Scientist: What is the target?

Colleague: A bacterial PP2C-type Ser/Thr phosphatase of the Stp1/IreP family. The site runs from a helix bearing Trp138 and Gln141, past Glu152 and Arg155, into loops spanning His156 to Glu173.

Scientist: The target sequence is MRFEAAATTDPGLRRPDNEDAYLLDTERGLFCVADGMGGHAAGEVASRLAVEALAREMARPDAGAPLDARLRAAVAAANRAILEAAGRDPTLVGMGTTLTALALATDDRSFTIAHIGDSRAYLYRQGALTQLTADHTWVQQQVDAGLLTPEEARRHPLASMLTRALGISDDPEVDIIHGELEPGDLILLCSDGLTGMVDDAELAAILARDDLPLDGLARELTAAANRNGGMDNITAILIRAEA

The starting binder, a nanobody numbered sequentially along its chain, is QVQLQESGGGLVQAGGSLRLSCAASGNIFGIEAMGWYRQAPGKERELVASINNDGDTFYADSVKGRFTISRDNAKNTVYLQMNSLKPEDTAVYYCAAYEPNLWDEERNELVPKIYWGQGTQVTVSS

Predicted complex (target, then binder):
Amino acid sequence: MRFEAAATTDPGLRRPDNEDAYLLDTERGLFCVADGMGGHAAGEVASRLAVEALAREMARPDAGAPLDARLRAAVAAANRAILEAAGRDPTLVGMGTTLTALALATDDRSFTIAHIGDSRAYLYRQGALTQLTADHTWVQQQVDAGLLTPEEARRHPLASMLTRALGISDDPEVDIIHGELEPGDLILLCSDGLTGMVDDAELAAILARDDLPLDGLARELTAAANRNGGMDNITAILIRAEA
Amino acid sequence: QVQLQESGGGLVQAGGSLRLSCAASGNIFGIEAMGWYRQAPGKERELVASINNDGDTFYADSVKGRFTISRDNAKNTVYLQMNSLKPEDTAVYYCAAYEPNLWDEERNELVPKIYWGQGTQVTVSS
């Protein structure tokens, strides 16, 4: 199956720097969004280290290892890179990043997602938008427990508080998600700068457009987030399975 | 080890105003946001307004334009100015303070500590 991909990143309207990082590697079928956190540009270091370590590990010969085992090892290497950098430079102590990575198998159809934090992966298929990842945020845990509604969670003072991220502990818990592309499918990987500004209905409306090339569609996502406030860094990757 | 003391509640006629105060004491250096919740009889506690250390504020739709949250950092005190009060604003109002990003070894996760005041009654008569 053939596919195309496009990425966009924008610092937003309120932030002086962009602490998001992304990987767009169509040759390997490897895609990643990382949303960095930490004071005084340490978040930029964390997200960049995570993406670079992931790319390096996934480029290594694997002797036939299953894709999910390879992604887990690559994410562990990313976590280790962040912790080691923070150990060498006191100004980086406390830095971390989200990571949402998608790898295509050699058939260019089967995919595996490795996910930690509150960046997201969505599937747009036959007019329906489905979130593939679960946010690792404290408020999402409260919603799952029936203690908050989703609307209450969005406005909660701790709405952006992560429960998991890379760079925090030696052995972070990472979600693994499997799926298969069908012709005409669209995958969206994004940081919370998009989803904090653009709700699922508006996302679906943008992704439904057939009058733009894929890179134009990606730019429309960042434009929509900025129209709605641009409060945070905005990063999106679109992957389209060709019909 | 964070204590929150609310004050300023009472009985007021519809259209009137009240100002609630919440003084924080103890080991407050980890507190990164404070807010006000309310709970009417038979209803769930709901977030009314919040303010973080950067001064960013949030308001529930039901109070937007009528209530204003503010803080006095010298006094470690958060205020809720409530104007144009309606009978449906009648509730016990609770101050909350949030200490985020505490590492929980058992959960292998970051968790918050949320501190609550004892509550102050606001009654708005028609």

Colleague: All structures here are computed, and each outcome is a predicted shift in binding rather than a measurement. Each candidate is compared with the reference, the best design so far.

Scientist: Take Asn108Leu/Leu110Thr/Pro112Gly, in CDR3. Asn108 hydrogen-bonds to the target's Asp171 backbone, Leu110 contacts its Thr163 and Ile168, and Pro112 its Trp138, Leu158 and Met161.

Colleague: The calculation strongly disfavors it, and no reliable pose emerges. Losing a hydrogen bond and hydrophobic packing together may be too much.

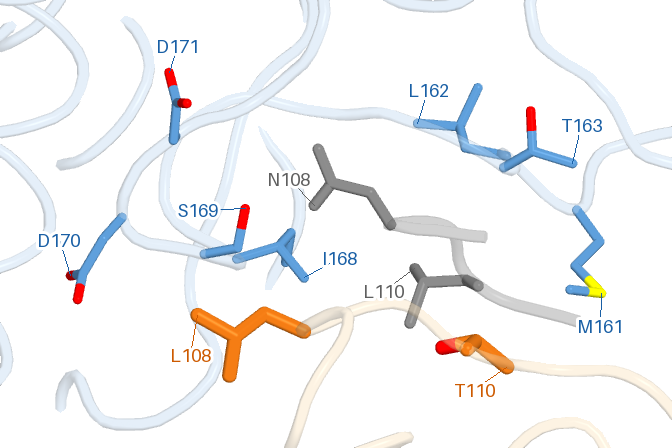
Leu110Thr and Asn108Leu overlaid on the earlier pose near target Thr163, Ile168 and Asp171, with old side chains gray, new ones orange and target residues blue. Here and below, any dashes link polar atoms that lie close in one sampled model; the discussion ignores those that don't recur across predictions.

Scientist: And Pro112Val alone, against those same three target residues?

Colleague: It is favored and becomes the reference. Valine keeps only Trp138, but binder Ala33, Asn52 and Phe58 gain contacts with target Leu158, Pro157 and Glu152, respectively. Removing proline's ring may let the binder settle differently.

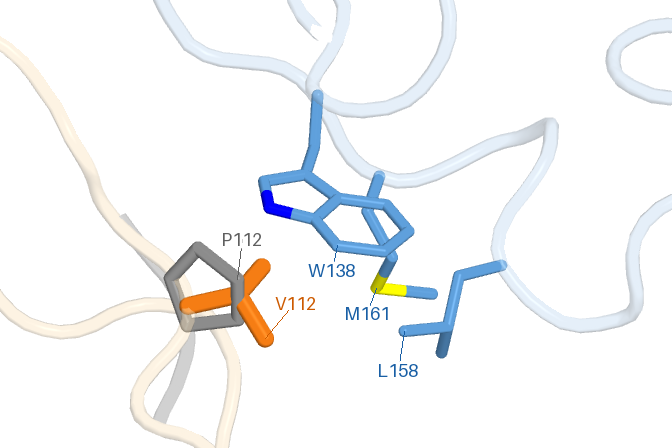
Pro112Val beside target Trp138, Leu158 and Met161.

Scientist: What about Ser50Met/Pro100Tyr? Ser50 in CDR2 rests on target Pro157, and Pro100 in CDR3 on Met161.

Colleague: This pair is disfavored. Both contacts persist, and tyrosine adds a hydrogen bond to the target's Leu162 backbone, so the contacts don't explain the result.

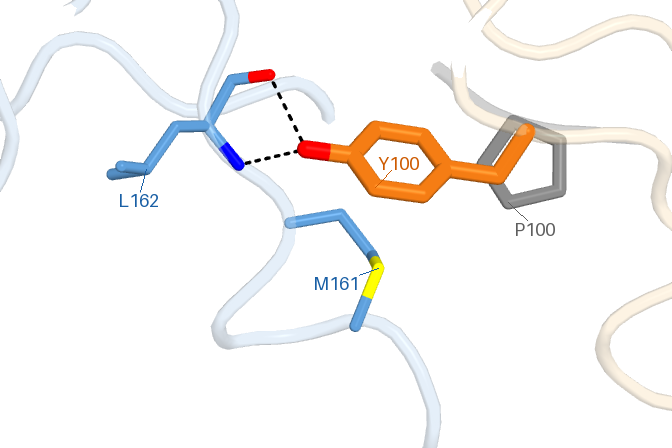
Pro100Tyr with target Met161 and Leu162.

Scientist: Ser50Gly/Tyr98Leu/Arg107Met? Besides Ser50 on Pro157, CDR3's Tyr98 lies against target Trp138 and Leu158, while Arg107 grazes Gln141.

Colleague: The calculation is essentially indifferent, so the reference stays. Glycine hardly reaches Pro157 and methionine has no stable partner. Leucine keeps both contacts, suggesting that an aliphatic side chain can serve there.

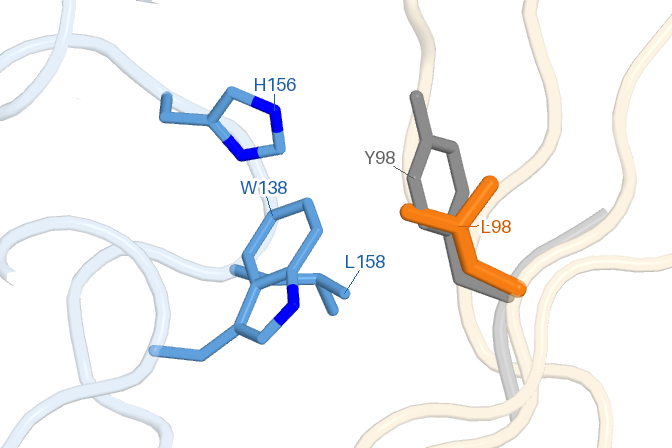
Tyr98Leu among target Trp138, His156 and Leu158.

Scientist: Consider Asn52Ile/Thr57Asp/Glu109Tyr. In CDR2, Asn52 hydrogen-bonds to the target's Pro157 backbone and Thr57 brushes Arg155. CDR3's Glu109 hydrogen-bonds to target Gln141, touches Thr163 and forms a salt bridge with Arg164.

Colleague: It is heavily disfavored, with no trustworthy pose. Isoleucine's side chain cannot hydrogen-bond and tyrosine lacks the negative charge; either loss could be responsible.

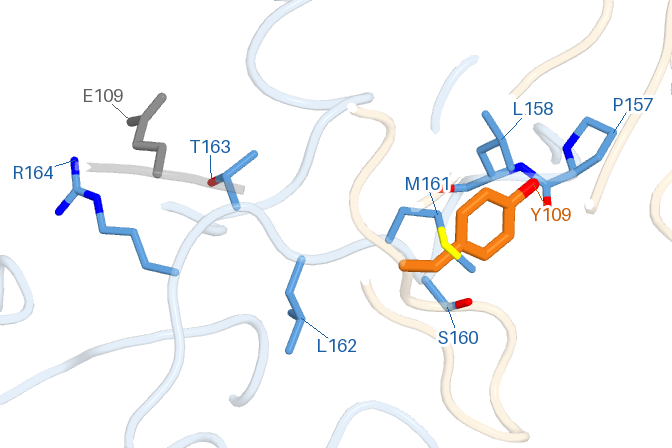
Glu109Tyr overlaid on the earlier pose near target Thr163 and Arg164.

Scientist: How does Ser50Ala/Arg107Lys fare, at the positions touching target Pro157 and grazing Gln141?

Colleague: The calculation favors it, and both substitutions carry forward. Alanine still meets Pro157, while lysine finds no lasting contact. A methyl group may suit proline's nonpolar ring, but neither substitution is isolated.

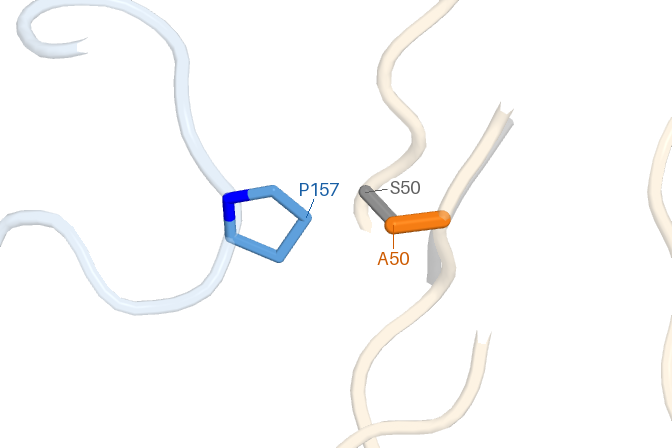
Ser50Ala against target Pro157.

Scientist: Then Ala50Ser/Val111Thr? Ala50 sits on target Pro157, and CDR3's Val111 has no regular partner.

Colleague: That candidate is disfavored. Serine keeps Pro157, threonine stays unengaged, and binder Val112 gains target Leu158. The contacts offer no clear reason.

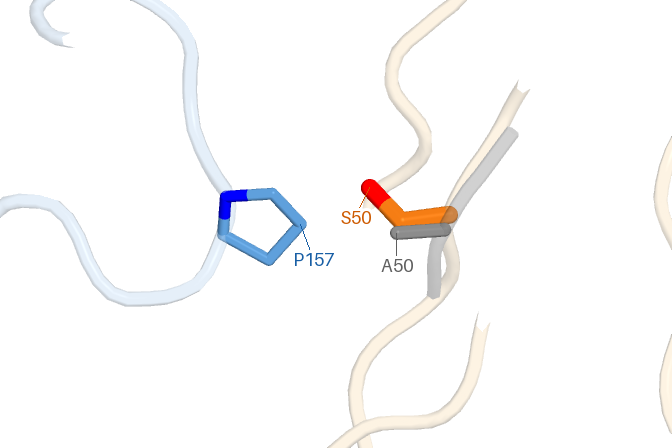
Ala50Ser against target Pro157.

Scientist: What of Phe58Glu in CDR2? The ring lies against target Glu152, Arg155 and Pro157.

Colleague: It comes out disfavored. Glutamate forms a salt bridge with Arg155 and keeps Pro157, but loses Glu152, and binder Tyr59 loses its backbone hydrogen bond to Arg155. Repulsion from Glu152 might offset the new bridge.

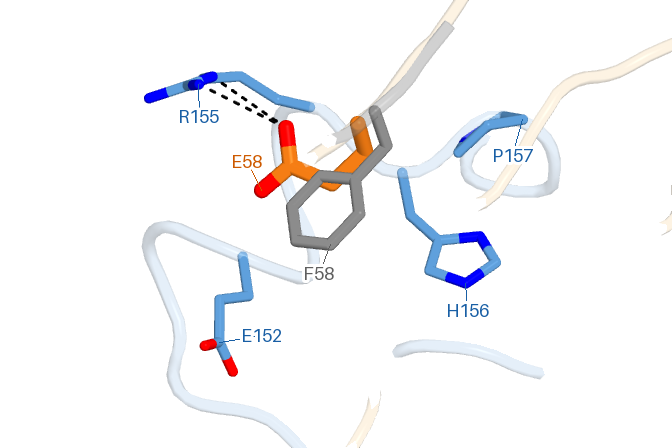
Phe58Glu near target Glu152, Arg155 and Pro157.

Scientist: And Phe58Arg/Val112Pro, replacing that ring and the valine on target Trp138?

Colleague: The calculation disfavors it by a wide margin. Arginine hydrogen-bonds to the target backbone from Arg154 to His156, and proline regains Leu158 and Met161, but binder Ala33 and Asn52 lose their contacts. Proline probably undoes the earlier gain, and arginine may sit poorly among positive charges.

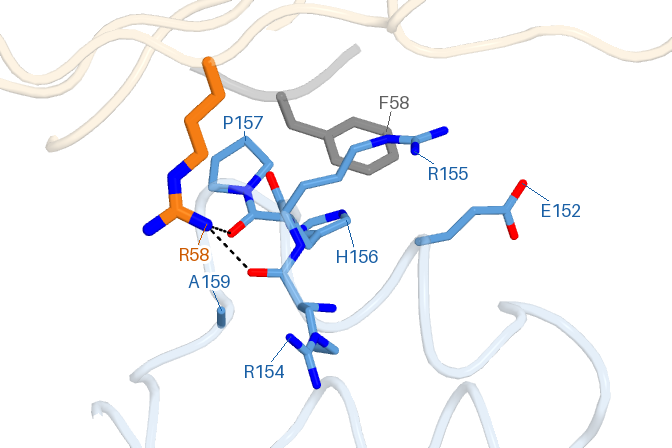
Phe58Arg beside target Arg154, Arg155 and His156.

Scientist: Trp103Ser/Asn108Arg? CDR3's Trp103 covers target Ile168 and Ser169, and Asn108 bonds to the Asp171 backbone.

Colleague: It is strongly disfavored. Arginine keeps that bond and adds salt bridges to target Asp171 and Glu173, but serine scarcely reaches Ile168, and binder Glu109 loses its bridge to Arg164. Exposed charge pairs probably cannot repay those losses.

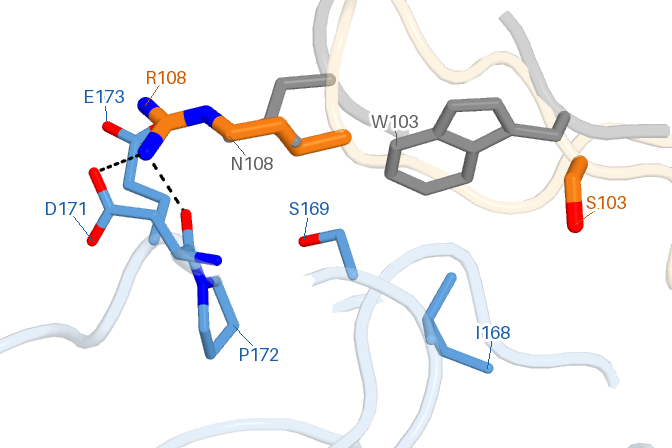
Asn108Arg and Trp103Ser near target Ile168, Ser169, Asp171 and Glu173.

Scientist: What happens with Ala50Ser/Phe58Asn/Val111Thr? Ala50 touches target Pro157, Phe58 touches Glu152, Arg155 and Pro157, and Val111 is free.

Colleague: This is favored and becomes the reference. The pose shifts: Asn58 keeps only Arg155, Ser50 stays on Pro157, and Thr111 skims target Trp138 and Met161. Binder Ala33 replaces Asn52 on Pro157, and framework Leu47 gains a backbone hydrogen bond to target Glu152. The other two substitutions were disfavored as a pair, so Phe58Asn makes the difference here, perhaps because a smaller, neutral residue lets the framework approach.

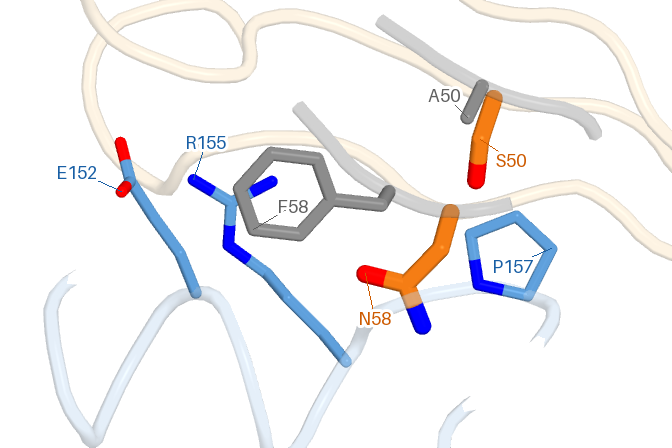
Phe58Asn and Ala50Ser with target Glu152, Arg155 and Pro157.

Scientist: Ser50Lys/Thr111Leu? Serine meets target Pro157, and threonine lightly touches Trp138 and Met161.

Colleague: The calculation strongly disfavors it and yields no dependable pose. Both replacements are larger, so crowding is plausible.

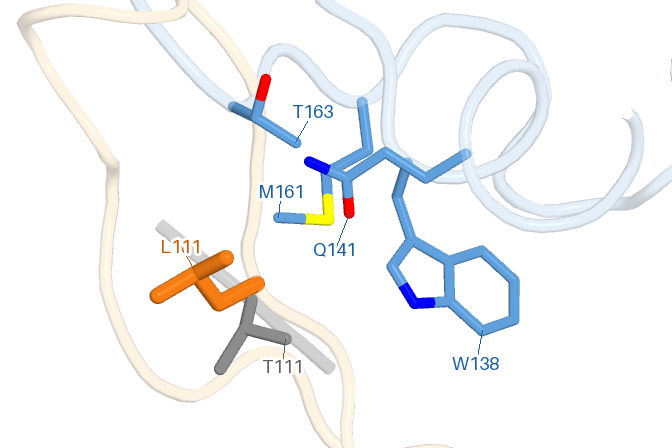
Thr111Leu overlaid on the earlier pose near target Trp138 and Met161.

Scientist: How about Glu109Asp/Leu110Asn? Glu109 engages target Gln141, Thr163 and Arg164. Leu110 pairs backbone to backbone with Thr163 and rests on Ile168.

Colleague: It is sharply disfavored. Both new residues make only glancing contacts, and the salt bridge and hydrogen bonds vanish. Aspartate is probably too short, and asparagine too polar for Ile168.

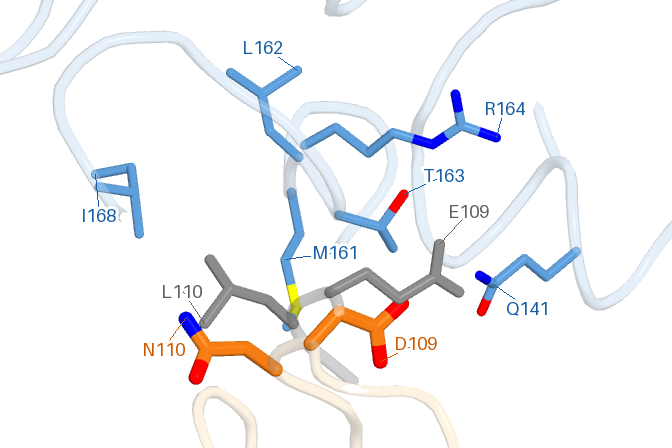
Leu110Asn and Glu109Asp near target Gln141, Thr163, Arg164 and Ile168.

Scientist: And Ile114Asn, where CDR3 leans on target Trp138?

Colleague: It is neither favored nor disfavored, and isoleucine stays. Asparagine also lies against Trp138, so this contact seems to tolerate polarity.

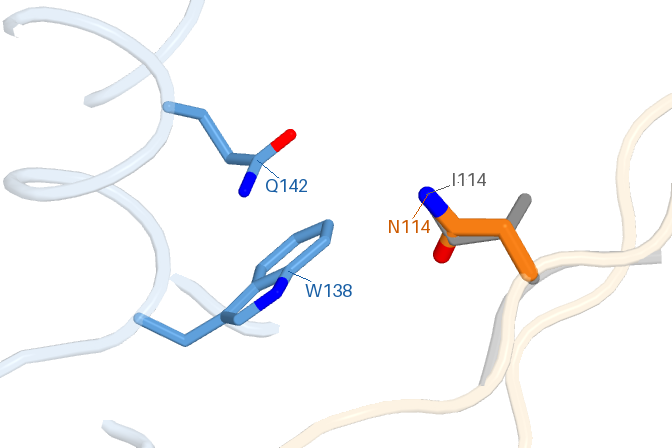
Ile114Asn beside target Trp138 and Gln142.

Scientist: Pro100Leu/Val112Asp? Both binder residues now touch target Leu158 and Met161, and Val112 also meets Trp138.

Colleague: The pair is heavily disfavored by the calculation. Leucine adds target Ser160, but aspartate retains only Leu158. The pose moves, bringing CDR1 to target Arg15 and Pro16 while binder Leu47 loses its hydrogen bonds. A charge in this hydrophobic patch is a likely cost, though leucine may contribute.

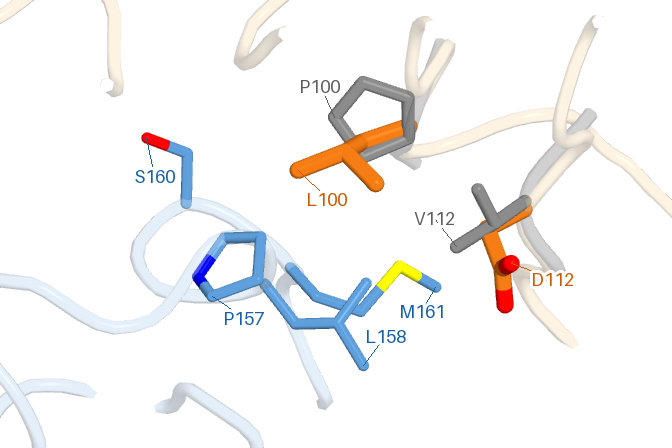
Pro100Leu and Val112Asp near target Leu158, Ser160 and Met161, with the old binder overlaid on the new pose.

Scientist: Which design is best overall?

Colleague: The one carrying Phe58Asn/Arg107Lys/Val111Thr/Pro112Val, which the calculation strongly favors over the start, with a confidently modelled interface. Its sequence is QVQLQESGGGLVQAGGSLRLSCAASGNIFGIEAMGWYRQAPGKERELVASINNDGDTNYADSVKGRFTISRDNAKNTVYLQMNSLKPEDTAVYYCAAYEPNLWDEEKNELTVKIYWGQGTQVTVSS

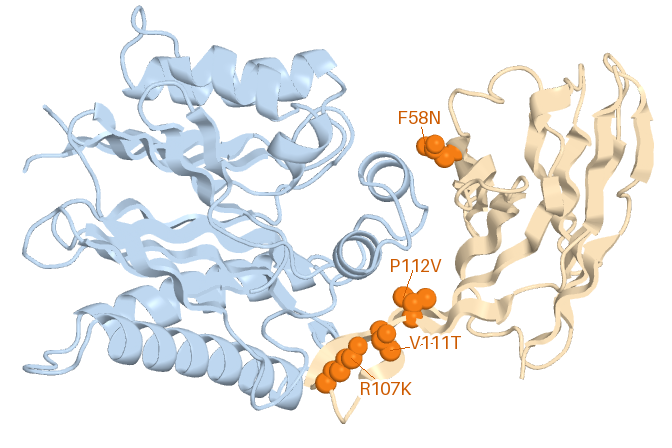
The final complex, with the target pale blue, the binder pale orange and side chains differing from the start as orange spheres.

Scientist: So what does this target want from a binder?

Colleague: The predictions favor nonpolar packing on its Trp138, Leu158 and Met161, supplied by binder Tyr98, Pro100 and Val112, with position 114 more forgiving. They favor keeping the binder's Glu109 long and acidic for target Arg164, Leu110 hydrophobic for Ile168, Trp103 bulky over Ser169, and Asn108 hydrogen-bonded to Asp171, although those were only changed in combinations.

Near target Arg155 and Pro157, they favor a small residue at binder position 50 and neutral asparagine at 58, with the backbone of framework Leu47 bonding to the target. They argue against long side chains at 50, charge at 58 or 112, proline at 112, and trading established contacts for new salt bridges.